Interviewer: The target is cell division protein SepF from Euryarchaeota, with this sequence: MPKWFSKSSEDAGSKLDEYKEIDLSEYEMENDVRMYVKFGKISEINEIPTVKREIFEGNIVIIDISLLKNDEIVMKRLLRELKMIVEDINGDIAGVGENYIVVTPKSIKIDRNKLFGGRI

The starting minibinder is: SDEKEREEIREIIRLIGRILVKQYLKKNPKPTKKEKESFALKYAKVFYKAFKIIIDEEFTKEQKKGFLRFAIKEILEVFEEEQ

Folding the sequences together gives this model.
């Protein structure tokens, strides 16, 4: 359970206080979203076709690679397979931090210019 | 750690947020403040659903509000940067 989401005090956070005016009483998912963001925690290479299917359907996929990242052979194969998928559909792929890969669908390119000090 | 995880989640939200905002601005090049807030809330809910799977735990109502507020902030900052 992420503790940093549960802090009600938000100690003097001025920008976050501005968003208190937004009505949060109902948290419904809207059906008019044209591009979904999907998440998967990958444990083995045979799960790649599921990622391919989501991307072909026009969705962005966030892949948690934490279970595989320490296996150099598996990670090299994973990255090769994902890059081939992305090239076939004219999408894009980028790593985020140590544990995540983001894969985008047809004609969606990832802007690698960092807004604040970091690099992807 | 929690701090590192939060930073990674922020980077994901911003990365994807730039894609979503750029596409939105192509169709709606001068959105009002209310329109930007509505867009940000809509996609904060999408991010919430996605990241709830990562955490694999039940969120309290306050934790959900905290996440939504966090994601809204990041998406609105992307709007400022793209304009």
């Amino acid at each position: 359970m992420p503790k940093w989401f549960s802090k009600s005090s938000e100690d003097a956070g001025s920008k976050l206080d501005e968003y208190k005016e937004i009505d949060l009483s109902e948290y419904e998912m809207e059906n008019d979203v044209r591009m979904y963001v999907k998440f998967g925690k990958i444990s083995e290479i045979n799960e790649i076709p599921t990622v391919k299917r989501e991307i072909f359907e026009g969705n962005i996929v966030i892949i948690d690679i934490s279970l595989l990242k320490n296996d150099e052979i598996v990670m090299k194969r994973l990255l090769r397979e994902l890059k081939m998928i992305v090239e076939d559909i004219n999408g894009d792929i980028a790593g985020v931090g140590e544990n995540y890969i983001v894969v985008t669908p047809k004609s969606i390119k990832i802007d690698r210019n960092k807004l604040f000090g970091g690099r992807i | 750690s929690d701090e590192k995880e939060r930073e990674e989640i922020r980077e994901i939200i911003r990365l994807i947020g730039r894609i979503l905002v750029k596409q939105y601005l192509k169709k709606n090049p001068k959105p009002t403040k209310k329109e930007k807030e509505s867009f940000a809330l809509k996609y904060a809910k999408v991010f919430y659903k996605a990241f709830k799977i990562i955490i694999d735990e039940e969120f309290t109502k306050e934790q959900k509000k905290g996440f939504l507020r966090f994601a809204i902030k990041e998406i609105l900052e992307v709007f400022e940067e793209e304009q």

Designer: Every structure and outcome here is a computed prediction, and none has been confirmed by experiment.

Interviewer: What does L to W at position 76 do?

Designer: The predicted effect is neutral, so the starting sequence remains the working design. Both side chains rest against target Y19 from helix 3, and the larger ring finds no new partner.

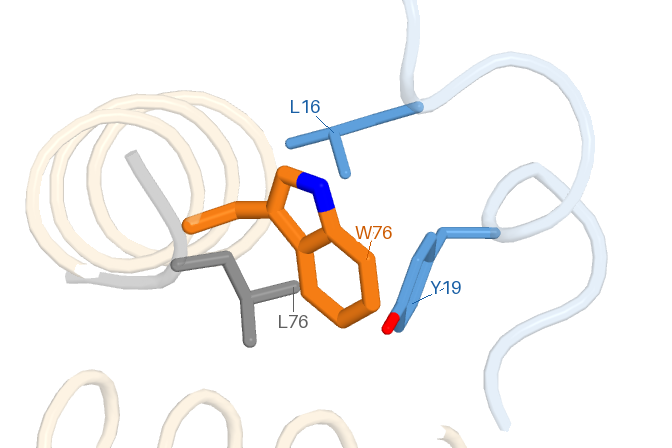
L to W at position 76 near target L16 and Y19, with the old side chain gray, the new one orange and target residues blue. The close-ups each come from a single predicted structure, whose polar contacts are dashed; the description keeps to bonds found in a majority of the models.

Interviewer: And A to W at position 50, in helix 2?

Designer: It ranks worse and is dropped. Alanine only grazes target V37 and F39, and with tryptophan the model cannot place the binder reliably. There is probably too little room for the ring.

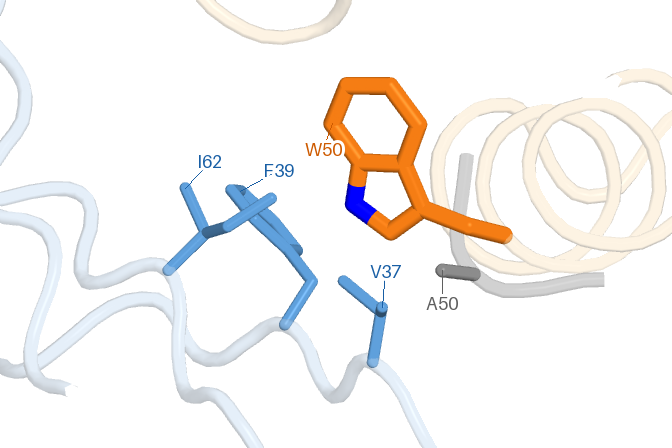
A to W at position 50, with target V37, F39 and I62.

Interviewer: What about I to Y at position 16 with F to H at position 59?

Designer: This candidate is expected to be a much weaker binder and is discarded. I16, in helix 1, sits against the hydrophobic target residues V37, I60 and I62, while loop residue F59 has no lasting target contact. No dependable complex emerges. Tyrosine may crowd that patch, but either mutation could be responsible.

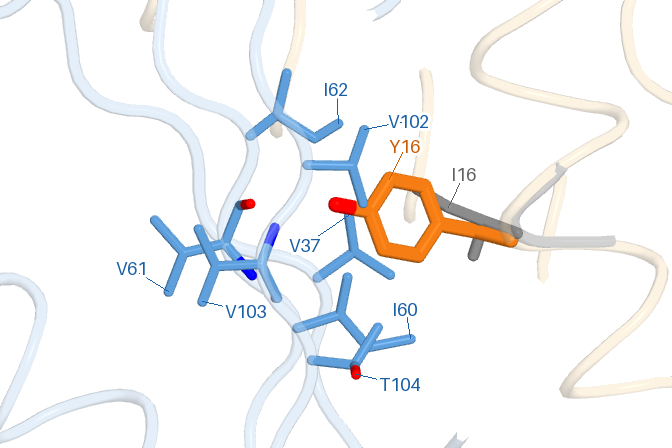
I to Y at position 16, overlaid on the earlier pose, with target V37, I60, I62 and V102.

Interviewer: How does E to D at position 77 fare?

Designer: It is predicted to be tolerated, without displacing the working design. The glutamate in helix 3 has no consistent partner, and aspartate keeps the charge while just brushing target K15.

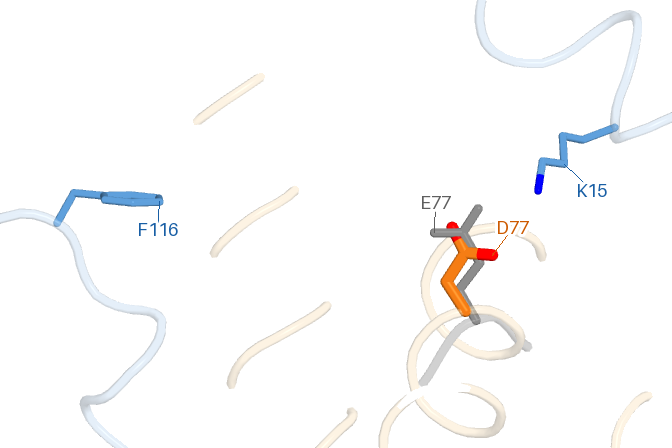
E to D at position 77, with target K15 and F116.

Interviewer: And R to K at position 6?

Designer: The ranking hardly moves, so arginine stays. Either positive side chain lies against target W4, and binder K4 adds packing on target E98 to no evident benefit.

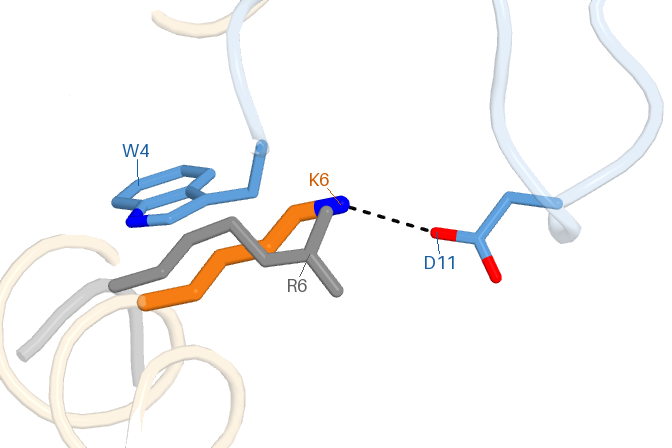
R to K at position 6, with target W4 and D11.

Interviewer: What comes of E to S at position 37 with Y to H at position 43?

Designer: The predicted effect is negative, and neither is kept. In helix 2, E37 leans on target I22 and Y43 skims target V33 and M35. With the smaller replacements, the binder's placement becomes uncertain. Lost packing could explain it, but their effects cannot be separated.

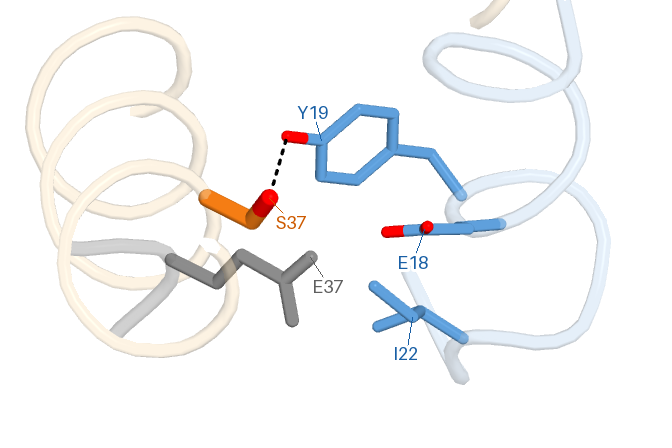
E to S at position 37, with target E18, Y19 and I22.

Interviewer: What does E to N at position 8 change?

Designer: It ranks about level, and glutamate stays. E8 lies against target G97 and Y100 and hydrogen bonds to N99 and the backbone of E98. The shorter asparagine keeps only Y100, but binder E5 now packs and hydrogen bonds there too, perhaps compensating.

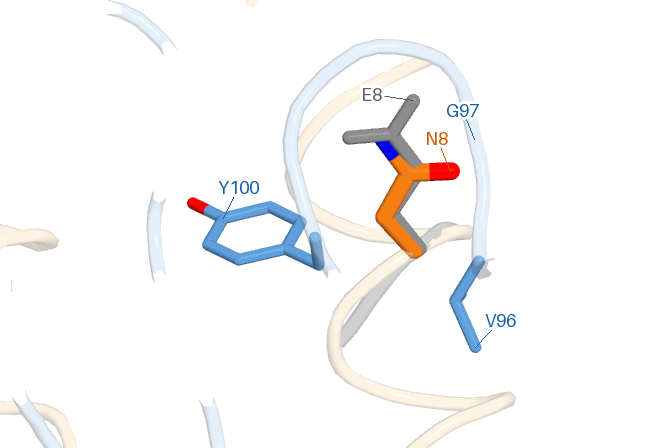
E to N at position 8, with target V96, G97 and Y100.

Interviewer: And Q to T at position 63, in helix 3?

Designer: The model finds it about as likely to bind, so it is left out. The contact moves from target M1 to P2. Binder R69 gains target L24 and a hydrogen bond to the Y19 backbone, and binder K73 meets target K15, without apparent advantage.

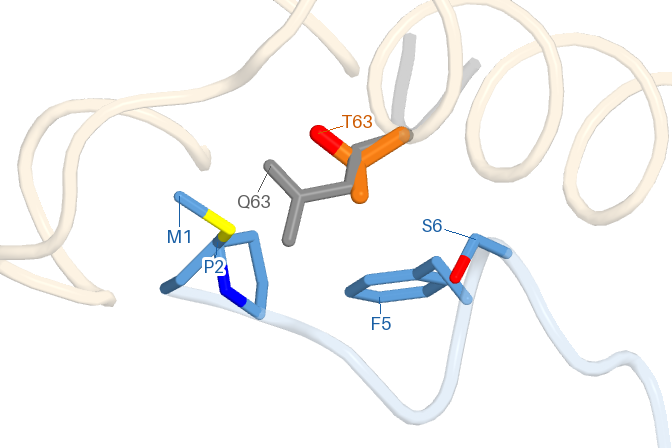
Q to T at position 63, with target M1, P2, F5 and S6.

Interviewer: How about I to E at position 12?

Designer: It is predicted to be severely damaging and is rejected. Isoleucine nestles among target I62, V96 and Y100, whereas glutamate yields no trustworthy pose. Burying a charge on that hydrophobic surface is probably costly.

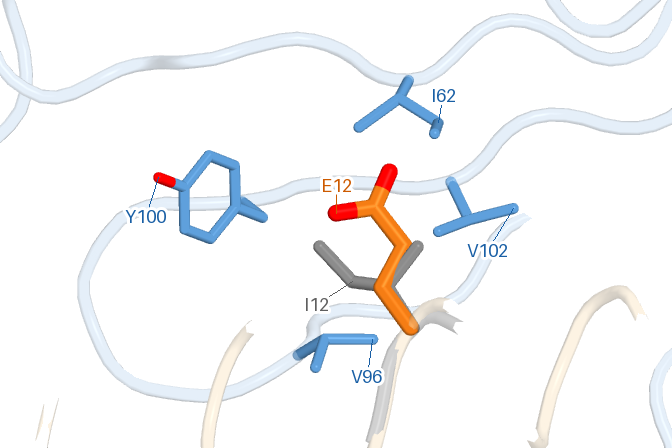
E replacing I at position 12, overlaid on the earlier pose, with target I62, V96, Y100 and V102.

Interviewer: What about D to E at position 2 with E to I at position 80?

Designer: Together they make little predicted difference, and the working design stands. Position 2 trades packing on target W4 for a hydrogen bond to its backbone, while position 80 loses a faint touch on target K15. Both look peripheral.

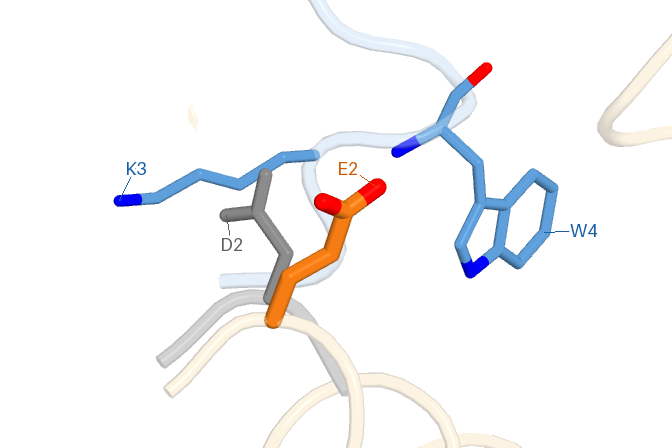
D to E at position 2, with target K3 and W4.

Interviewer: And L to Y at position 20, in helix 1?

Designer: This is expected to be a stronger binder and becomes the working design. Leucine makes no sustained target contact. Tyrosine reaches target M35 and V37 and hydrogen bonds to the M35 backbone, so its length and hydroxyl both seem useful. The pose also shifts, bringing binder A50 onto target V37 and taking binder E57 off target M1.

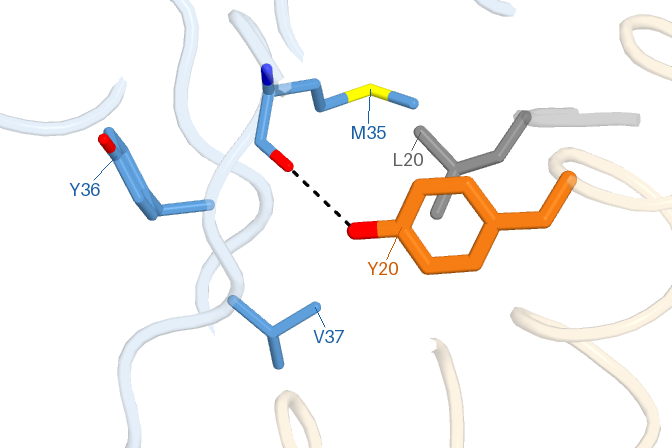
L to Y at position 20, with target M35, Y36 and V37.

Interviewer: On that design, what does I to M at position 12 do?

Designer: By the model it is less likely to bind, so isoleucine stays. Methionine keeps target I62, V96 and Y100 and even adds F39, so the contacts do not explain the decline. Taken with the glutamate result, this suggests that isoleucine's compact, branched shape matters as well as its hydrophobicity.

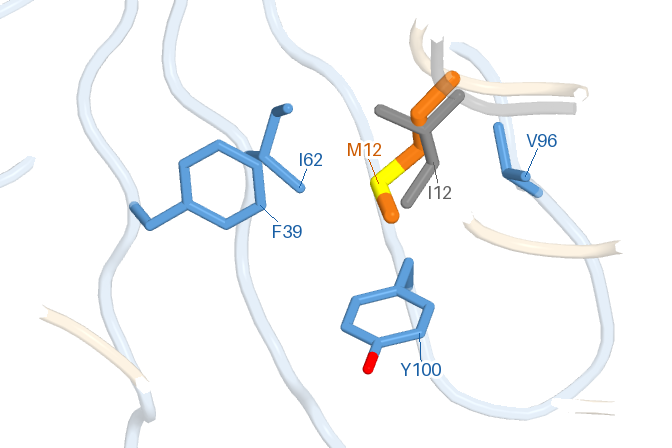
I to M at position 12, with target F39, I62, V96 and Y100.

Interviewer: What about K to N at position 49, in helix 2?

Designer: The predicted effect is positive, and N49 joins Y20 in the working design. Lysine forms a salt bridge with target E30, while asparagine has no regular partner. That bridge appears dispensable, though losing it does not account for the gain.

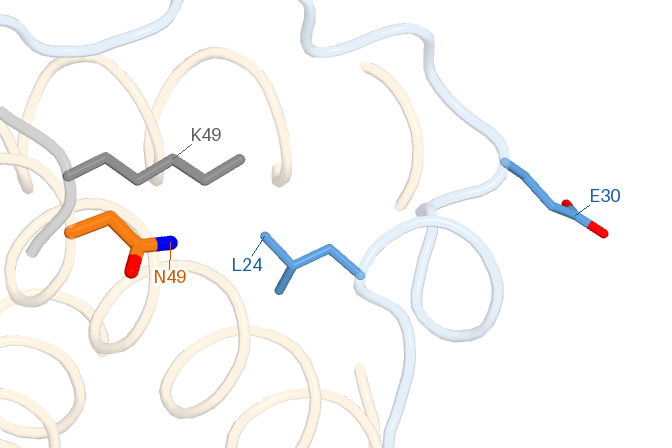
K to N at position 49, with target L24 and E30.

Interviewer: And Y to D at position 20?

Designer: It ranks far worse, so tyrosine is retained. The ring covers target V37 in the working design, and aspartate leaves the complex poorly defined. A short, charged group probably cannot reach as tyrosine does, and suits the nonpolar surroundings less than even the original leucine.

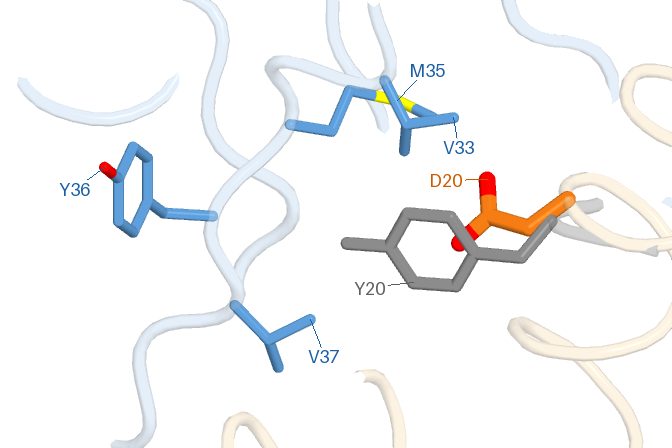
Y to D at position 20, overlaid on the earlier pose, with target V33, M35, Y36 and V37.

Interviewer: How do F to A at position 39 and K to E at position 61 fare?

Designer: The pair is predicted to be highly advantageous, and both enter the working design. Neither position, in helices 2 and 3 respectively, holds a target contact before or after. Binder F51 gains target I62 and binder I9 leaves target W4. The effect may be indirect, through how the helices settle, and neither mutation can be credited alone.

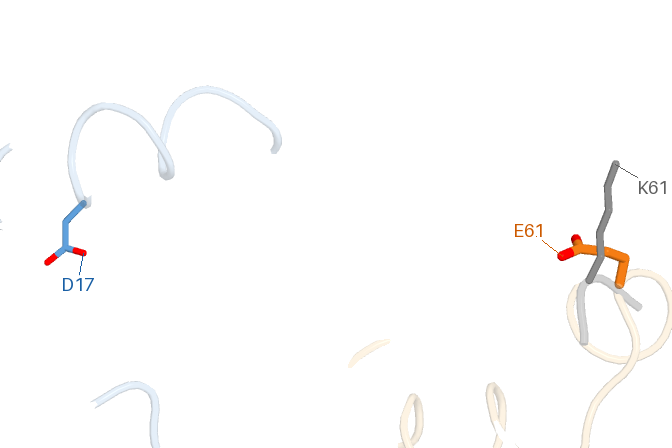
K to E at position 61, with target D17.

Interviewer: What does A to V at position 50 do?

Designer: A weaker binder is expected, so alanine remains. Valine keeps target V37 and adds target F39, but binder F51 loses that same F39 and binder I9 loses target Y100. As with tryptophan, extra bulk here seems to disturb the fit.

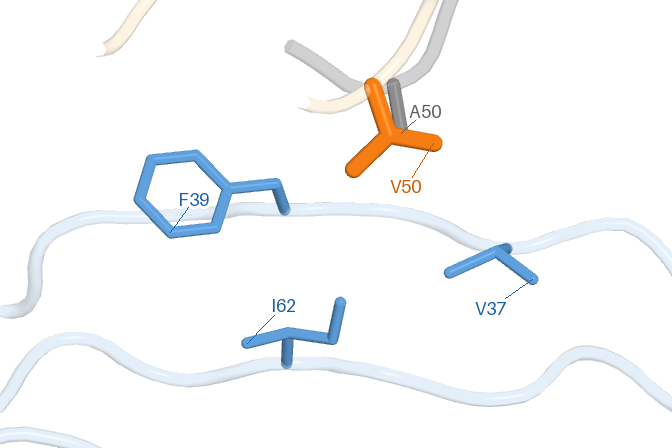
A to V at position 50, with target V37, F39 and I62.

Interviewer: And E to K at position 11?

Designer: The charge reversal is predicted to be tolerated, but is not adopted. Both residues lie against target V96, and lysine also reaches target F116. The side chain's carbon stretch may matter more than its charge.

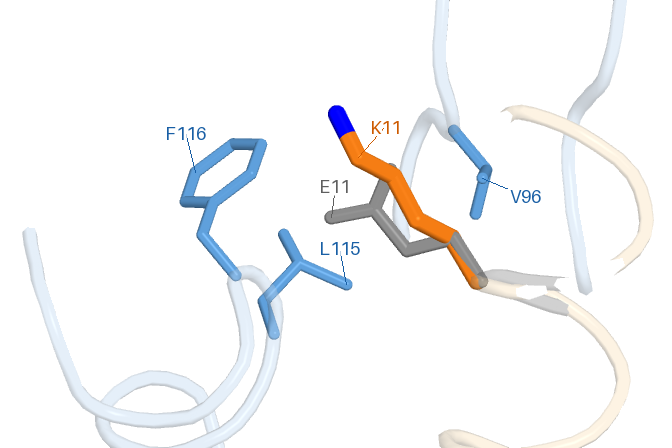
E to K at position 11, with target V96, L115 and F116.

Interviewer: What about R to Y at position 18?

Designer: It ranks much the same, leaving the working design unchanged. Tyrosine keeps arginine's packing on target D111 and adds target K114, but binder K22 loses its salt bridge to D111. The gains and losses may cancel.

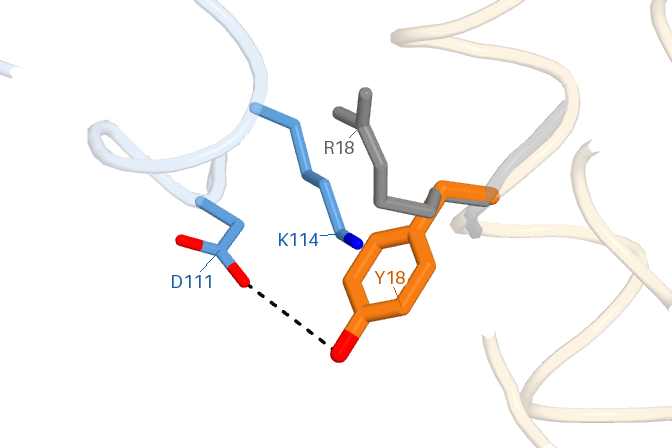
R to Y at position 18, with target D111 and K114.

Interviewer: Which design is best overall?

Designer: The one carrying Y20, A39, N49 and E61, which ranks far better than the start and has a confidently predicted interface: SDEKEREEIREIIRLIGRIYVKQYLKKNPKPTKKEKESAALKYAKVFYNAFKIIIDEEFTEEQKKGFLRFAIKEILEVFEEEQ

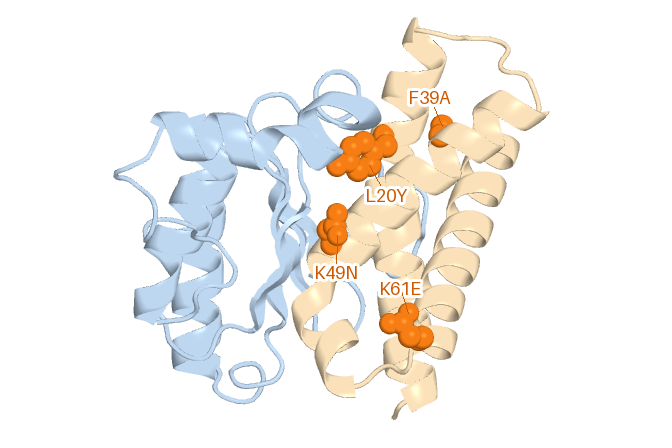
The whole final complex, with the target pale blue, the binder pale orange and side chains that differ from the start as orange spheres.

Interviewer: So what does this target want from a binder?

Designer: The predictions favor hydrophobic side chains laid across its strands. From helix 1, binder I12 meets target I62, V96 and Y100, and binder I16 meets target V37, I60, I62 and V102. Binder L15 and I19 extend that surface toward target I110 and I108. Tyrosine is favored at position 20, where it can both pack and hydrogen bond to the target M35 backbone. From helix 2, binder V46, a small A50, F51 and I54 cover the patch around target V37 and F39.

Polar contacts line the edges: binder E8 with target E98 and N99, binder K22 with target D111, and binder K42 with target D32. Those of E8 and K22 appear replaceable. The model also favors N49 and the pairing of A39 with E61, for reasons their contacts do not reveal. It disfavors acidic residues at positions 12 and 20, methionine at 12, and added bulk at 50, even where a substitution touches more of the target.